# Residue replacements in a minibinder against a single-stranded DNA-binding protein

The target is the single-stranded DNA-binding protein from *Negativicoccus succinicivorans*.

Target sequence: MNEVTLVGAIDGEIKAFQGERSTKASFRLVTSRTFNGKEFSDRHNIVLWGDKAQAAADHLTAGDVVMVKGRIGTRKYTKKDGTDAYITEITAYGIYKEVVGTNTNRDEVKVKASGLLKVNDEDIPF

Starting binder: SEESELLSELGEFAQLFAQGNLSDAEMRRLVRRLARSPRRRRIVLDLLRDFRRDMEKFATDPEERDLAEAFAEFARRAMAFLASQ

Folding the sequences together gives this model.
């Protein structure tokens, strides 16, 4: 099994690439924890493809708190000086931002319905 | 959309390929599944061609260059396989 769930804040710019039909988005996600009164942070490389990438580019920005669900993997690459390095990336199959409904009247109870950026009780697996 | 779902899956397969976690047999099985009708086959071929071209533009640093090269190689192999069918 290879599944990762992270909740954290987007750190820095969301890099979006728009090809003719391909869409990729990548960003760094910062997760934090407190241990013995001291805060520790980890940075995670997040990659999305397709509709999820477009939605992230359209609706997310630095500082947003999101939940990411994906798969973690590590690959090797060659640096400019010819030596090997490794990068660990999470390929997200789900990204969710807290959606807070604003109800000004009964007929406007509809909250923004985005399967990518909405956190709700319903999860449709297929 | 159908194209969007296919692109998302192809991107995930290309990531596995770049990580060394996708054998040639696995790649062929997955790509055949996506291209299971003449209509889907044409869409997948178009996406792979555009994907390969787009990856040549993507690389801005060594880490991204190696990823783009792996993705382009994945696309090349997948297209060659589909052409042999």
């Amino acid at each position: 099994m290879n599944e990762v769930t992270l909740v954290g804040a987007i750190d820095g710019e969301i890099k979006a690439f728009q090809g003719e039909r391909s869409t990729k988005a990548s960003f760094r996600l910062v997760t934090s924890r407190t241990f013995n009164g001291k805060e520790f942070s980890d940075r995670h490389n997040i990659v999305l493809w397709g509709d999820k990438a477009q939605a992230a580019a359209d609706h997310l920005t630095a500082g947003d708190v999101v939940m990411v669900k994906g798969r973690i993997g590590t690959r090797k690459y060659t640096k400019k000086d010819g030596t090997d390095a490794y990068i660990t990336e999470i390929t997200a199959y789900g990204i969710y931002k807290e959606v807070v409904g604003t109800n000004t009247n009964r007929d406007e109870v509809k909250v923004k319905a985005s399967g990518l950026l909405k956190v709700n009780d319903e999860d449709i697996p297929f | 959309s159908e194209e969007s779902e296919l692109l998302s899956e192809l991107g995930e397969f290309a990531q596995l390929f770049a990580q060394g976690n996708l054998s040639d047999a696995e790649m062929r099985r997955l790509v055949r599944r996506l291209a299971r009708s003449p209509r889907r086959r044409r869409i997948v071929l178009d996406l792979l061609r555009d994907f390969r071209r787009d990856m040549e533009k993507f690389a801005t640093d060594p880490e991204e260059r190696d990823l783009a090269e792996a993705f382009a190689e994945f696309a090349r192999r997948a297209m060659a396989f589909l052409a042999s069918q």

Every structure and every outcome below is a computational prediction of binding, not a measurement.

## Helix 1 beside the target's R75

The A18F variant binds the target worse, probably. Residue 18 lies in the binder's helix 1, where the original alanine makes only light contact with the target's R75. The model does not settle where the larger phenylalanine side chain goes, so no clear new contact replaces the old one. The aromatic ring may simply be too bulky for this spot. The starting design therefore remains the reference, meaning the best design so far.

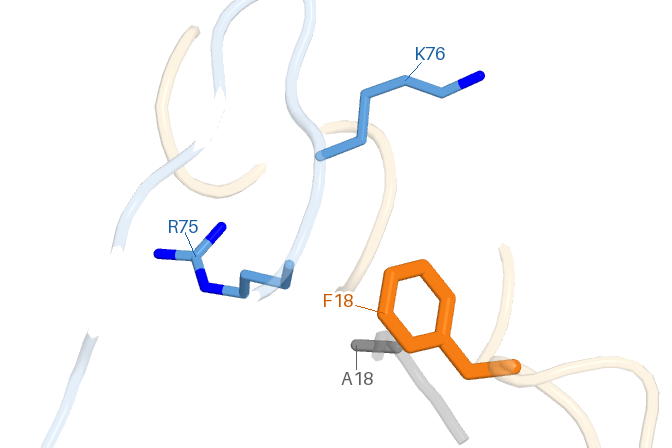
Close-up of A18F, with the old side chain in gray, the new one in orange and the target's R75 and K76 in blue. Dashes in these pictures mark polar contacts in a single prediction; the text goes by what most predictions agree on, which may be fewer bonds.

## Helices 3 and 4 across the target's W49, R75 and F17

The F51W + E63R substitution is predicted to be roughly neutral with respect to affinity for the target. In helix 3, F51 rests against the target's W49; tryptophan touches that residue and S22 only lightly. In helix 4, E63 forms a salt bridge with the target's R75 and lies against R75, Y77 and I87, though close to the like-charged E89. Arginine keeps the backbone hydrogen bond to R75 and the Y77 contact but cannot form the salt bridge, since both side chains are positive. Elsewhere, the binder's E64 gains a salt bridge with the target's K24, which may offset part of the loss. Neither replacement is kept.

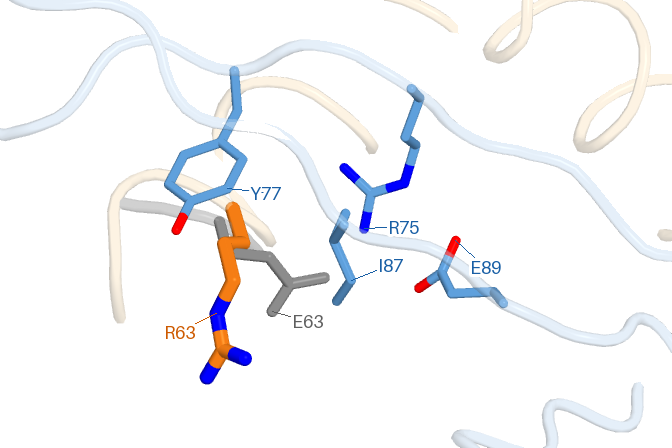
Close-up of E63R, with the target's R75, Y77, I87 and E89.

Scored the F58M variant; predicted verdict, strongly beneficial. Residue 58 is in helix 3, and both the phenylalanine and the methionine lie against the target's F17 and K24. Around it, the binder's L7 moves from the target's S22 to R21, and Q15 gains hydrogen bonds to W49 and E89, while L47 leaves R21. The contacts at position 58 hardly change, so they do not explain the size of the gain. F58M is carried forward into the new reference.

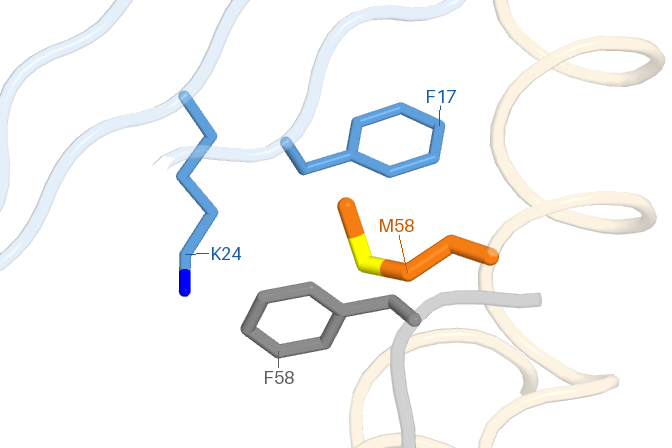
Close-up of F58M, with the target's F17 and K24.

## Around the target's R71, K15 and K24

In the L16R + D66S variant, the predicted bond with the target is stronger than in the reference. Residue 16 sits in helix 1, where leucine lies against the target's R71. Arginine stays against R71 even though the two positive charges are close together. Residue 66, in helix 4, has no lasting contact with the target as either aspartate or serine. Several neighboring contacts are lost, including salt bridges from the binder's E63 to K15 and from E64 to K24. The contacts do not account for the improvement, and the two replacements are not separated. Both are carried forward.

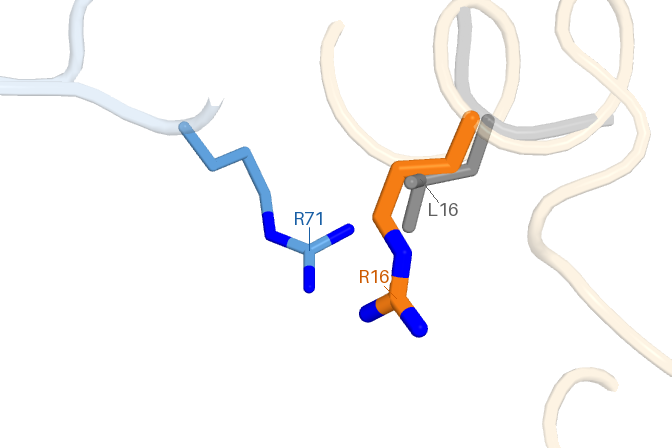
Close-up of L16R, with the target's R71.

What E64L + F71A produces, where the target is concerned, is tighter predicted binding. Both positions are in helix 4. E64 holds a salt bridge with the target's K15, whereas leucine only grazes F17 and K24. F71 lies against the target's K24 and W49, and alanine reaches neither. On paper both replacements give up contacts, but the binder's M58 now rests against K24 and W49 as well as F17. This fuller methionine contact may compensate, though the credit cannot be divided between the two changes. Both join the reference.

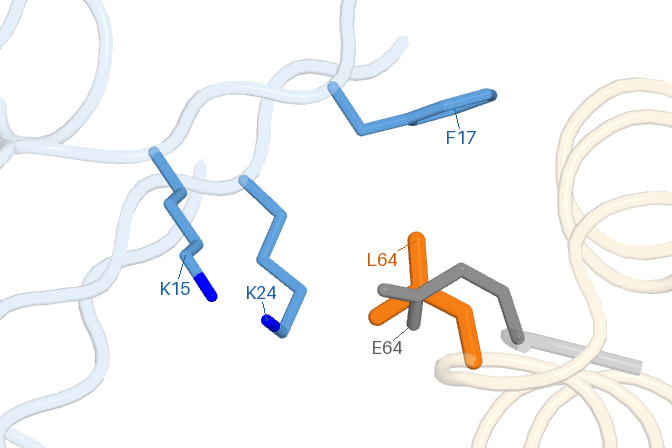
Close-up of E64L, with the target's K15, F17 and K24.

If L64E + L67F is tested, it should come out about level with the reference. At position 64, glutamate forms salt bridges with the target's K15 and K24, where leucine has only light contact. At position 67, also in helix 4, leucine lies against K24 and R75, while phenylalanine lies against W49 and R75. M58 loses its contact with W49. The added charge pairs may be paid for by that loss of nonpolar contact. The reference keeps leucine at both positions.

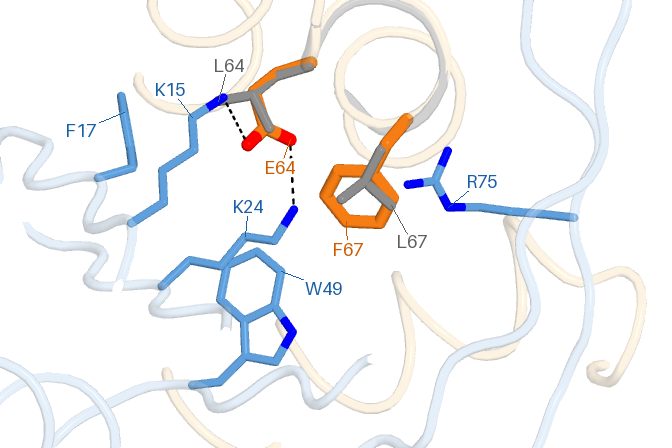
Close-up of L64E and L67F, with the target's K15, F17, K24, W49 and R75.

## The target's E20 to S22 loop

The A18P + D50S variant binds the target worse, probably. At position 18, proline rests against the target's R75, which alanine only grazes. At position 50, in helix 3, aspartate forms a salt bridge with the target's R21; serine still touches R21 but has no charge to pair with it. The whole pose shifts, and Q15 exchanges its hydrogen bonds to W49 and E89 for plain contact with W49. The lost charge pair is a plausible contributor, but the two replacements are not isolated. The reference is unchanged.

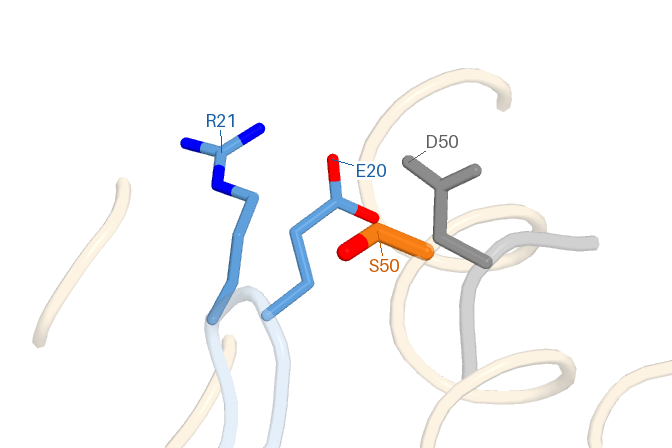
Close-up of D50S, with the target's E20 and R21.

The Q15M + D54L substitution is predicted to reduce affinity for the target sharply. Q15, in helix 1, hydrogen-bonds to the target's W49 and E89 and lies against T91. Methionine trades those bonds for contact with V47, W49, E89 and T91. D54, in helix 3, makes hydrogen bonds to the backbone of the target's E20, R21 and S22 and to the side chain of S22. Leucine cannot make them, and instead lies against F17, Q18, S22 and T23 as the pose shifts. Loss of these polar contacts may be costly, but this pair alone cannot show which replacement matters. Neither is kept.

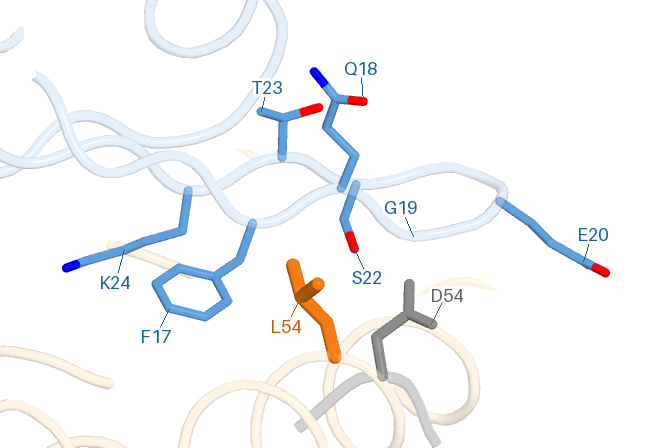
Close-up of D54L from the Q15M + D54L variant, with the target's F17, Q18, G19, E20, S22, T23 and K24.

Scored the D54L + L67F variant; predicted verdict, strongly detrimental. Leucine at 54 loses the same set of hydrogen bonds to the target's loop, settling against F17, Q18 and S22. Phenylalanine at 67 keeps the contacts with K24 and R75 and adds W49. The pose shifts here too, and the binder's E12 loses its contact with W49. Since position 67 only gains contact, the nonpolar side chain at 54 is the likelier problem, though the pair does not prove it. The reference stays in place.

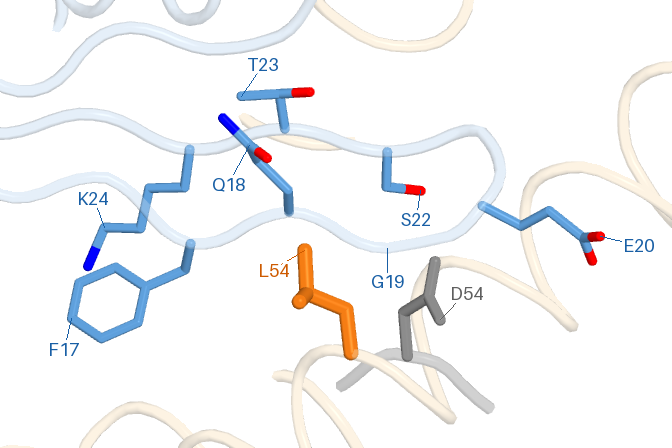
Close-up of D54L from the D54L + L67F variant, with the target's F17, Q18, G19, E20, S22, T23 and K24.

## Around the target's F17 and G73

In the M58Q variant, the predicted bond with the target is far weaker than in the reference. Methionine at 58 lies against the target's F17, K24 and W49; glutamine keeps only F17. The binder's E12 also loses its contacts with W49 and T91, while P62 gains contact with Y77 and K80. Glutamine is similar in length to methionine but polar, so it is probably a poorer partner for the aromatic residues here. Methionine is retained.

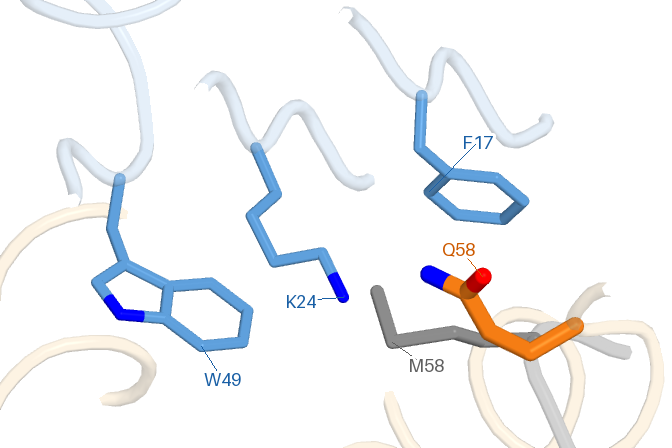
Close-up of M58Q, with the target's F17, K24 and W49.

What N21F + M58S produces, where the target is concerned, is weaker predicted binding. N21 is in the loop after helix 1 and lightly touches the target's N2, I72 and G73; phenylalanine lies more firmly against G73. Serine at 58 has no lasting contact with the target, so all three methionine contacts disappear. Serine is probably too short and polar to replace methionine, although the effect of N21F is not isolated. Neither change is adopted.

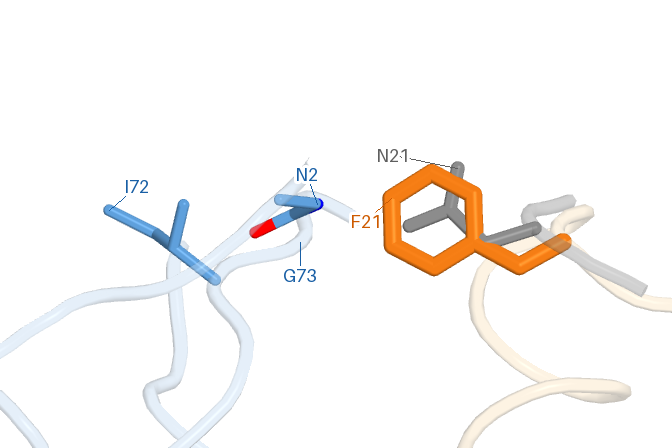
Close-up of N21F, with the target's N2, I72 and G73.

## Both ends of the contact surface, from R21 to R75

If L7P + L67E is tested, it should come out behind the reference. L7, in helix 1, lies against the target's R21, and proline barely reaches it. The nearby salt bridge between the binder's E3 and R21 is also lost. At position 67, glutamate gains salt bridges with the target's K24 and R75 but comes close to the like-charged E89. The new charge pairs evidently do not make up for the rest in the model, and the contacts cannot say which replacement costs more. Leucine stays at both positions.

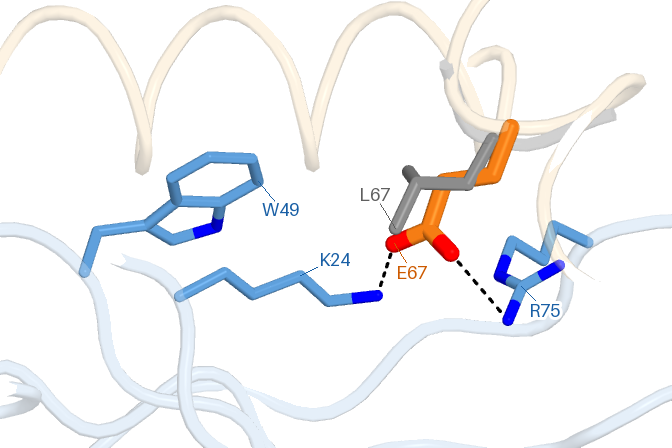
Close-up of L67E, with the target's K24, W49 and R75.

The D54L + L64D variant binds the target worse, probably. Leucine at 54 gives up its hydrogen bonds to the target's E20, R21 and S22 in exchange for contact with F17, Q18, S22 and T23. Aspartate at 64 forms salt bridges with K15 and K24 and lies against F17. The binder's E12 loses its salt bridge with K52. Gaining charge pairs at 64 does not rescue the variant, which is consistent with a need for a polar side chain at 54. The reference is not replaced.

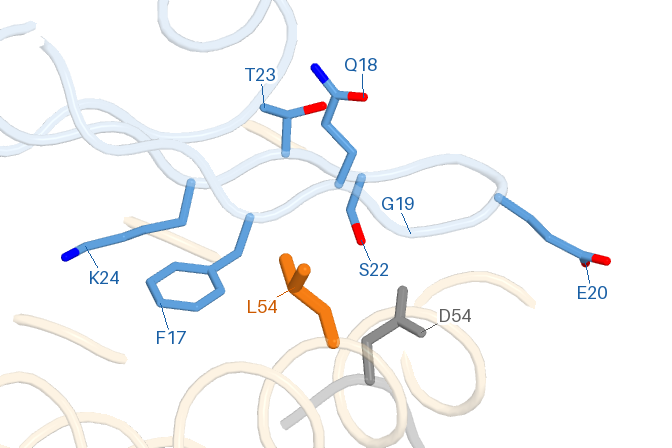
Close-up of D54L from the D54L + L64D variant, with the target's F17, Q18, G19, E20, S22, T23 and K24.

## The target's W49 and T91, and the loop at S22

The Q15M substitution is predicted to be about neutral with respect to affinity for the target. Methionine loses the hydrogen bonds to the target's W49 and E89 but lies against both, along with V47 and T91. Nonpolar contact probably offsets the lost polar bonds. This single replacement also sheds light on Q15M + D54L: position 15 alone does not reproduce that large predicted loss, which points toward D54L. Glutamine remains in the reference.

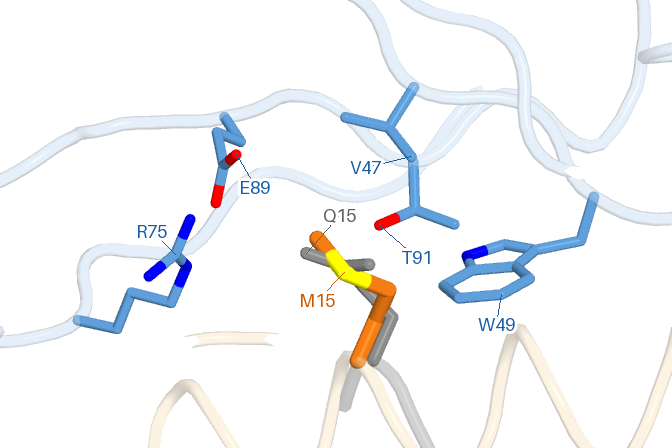
Close-up of Q15M, with the target's V47, W49, R75, E89 and T91.

Scored the D54S variant; predicted verdict, strongly detrimental. Serine only grazes the target's F17, G19, E20, R21 and S22, and none of aspartate's hydrogen bonds to the loop persists. Serine is polar, but it is shorter than aspartate and uncharged, which may leave it unable to hold the loop. With no second replacement present, this loss belongs to position 54. Aspartate is kept.

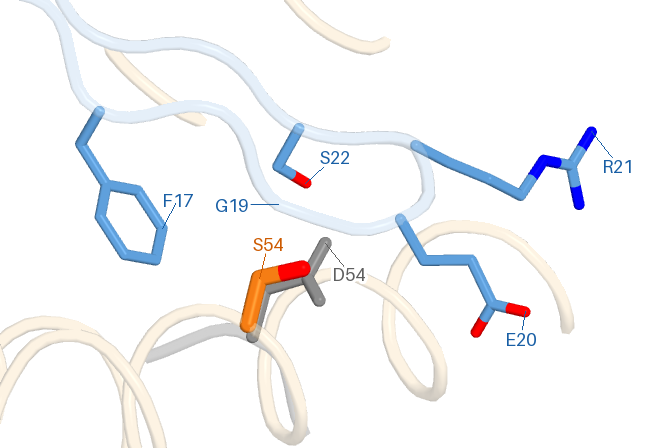
Close-up of D54S, with the target's F17, G19, E20, R21 and S22.

## The target's W49 to K52 segment

In the M55N variant, the predicted bond with the target is far weaker than in the reference. Residue 55 is in helix 3, where methionine lies against the target's W49. Asparagine touches it only lightly, and the binder's E12 loses contact with both W49 and T91. A short polar side chain is probably a poor match for the tryptophan. Methionine stays.

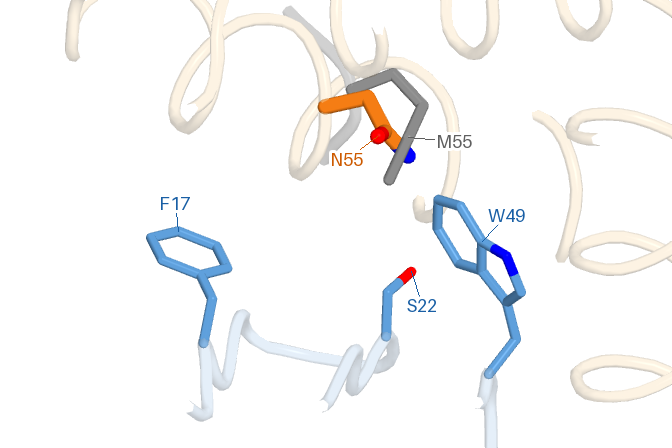
Close-up of M55N, with the target's F17, S22 and W49.

What S8I produces, where the target is concerned, is practically unaltered predicted binding. S8, in helix 1, hydrogen-bonds to the backbone of the target's D51. Isoleucine loses that bond and lies against G50 and K52 instead. The new nonpolar contact may balance the lost polar one. Serine is retained.

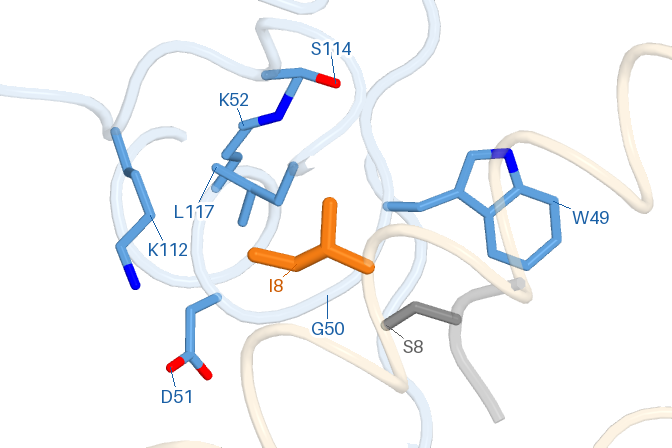
Close-up of S8I, with the target's W49, G50, D51, K52, K112, S114 and L117.

## The resulting design

The best design carries F58M, L16R, D66S, E64L and F71A, and is predicted to bind far better than the starting binder.

Final binder: SEESELLSELGEFAQRFAQGNLSDAEMRRLVRRLARSPRRRRIVLDLLRDFRRDMEKMATDPELRSLAEAAAEFARRAMAFLASQ

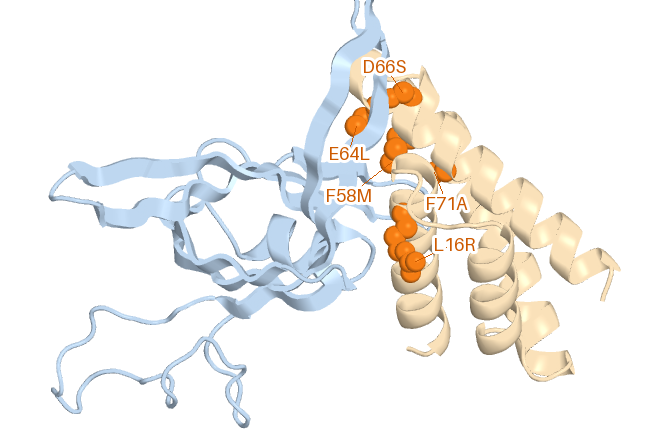
The whole complex, with the target in pale blue, the binder in pale orange and the side chains that differ from the start as orange spheres.

## What this target wants from a binder

The predictions favor a helix 3 that does two jobs. Aspartate at 54 holds the target's E20 to S22 loop by hydrogen bonds: serine alone is predicted to be far worse, and leucine loses in every combination tried. Methionine at 58 and 55 covers the target's W49, with 58 also reaching F17 and K24. Polar replacements lose at both positions, though M58S was tried only alongside N21F. Aspartate at 50, paired with R21, also looks worth keeping, but its replacement was tested only together with A18P.

Helix 1 is more forgiving in places. Positions 8 and 15 accept either a polar or a nonpolar side chain with little predicted change. Position 18 favors small alanine over phenylalanine; proline was not tested alone.

In helix 4, extra salt bridges to the target's K15, K24 or R75 bring no clear predicted benefit. Leucine serves at 64 and 67, while the value of L16R, D66S, E64L and F71A individually remains unresolved. Above all, the predictions favor avoiding a nonpolar or shortened side chain at 54, and short or polar ones facing W49 from 55 and 58.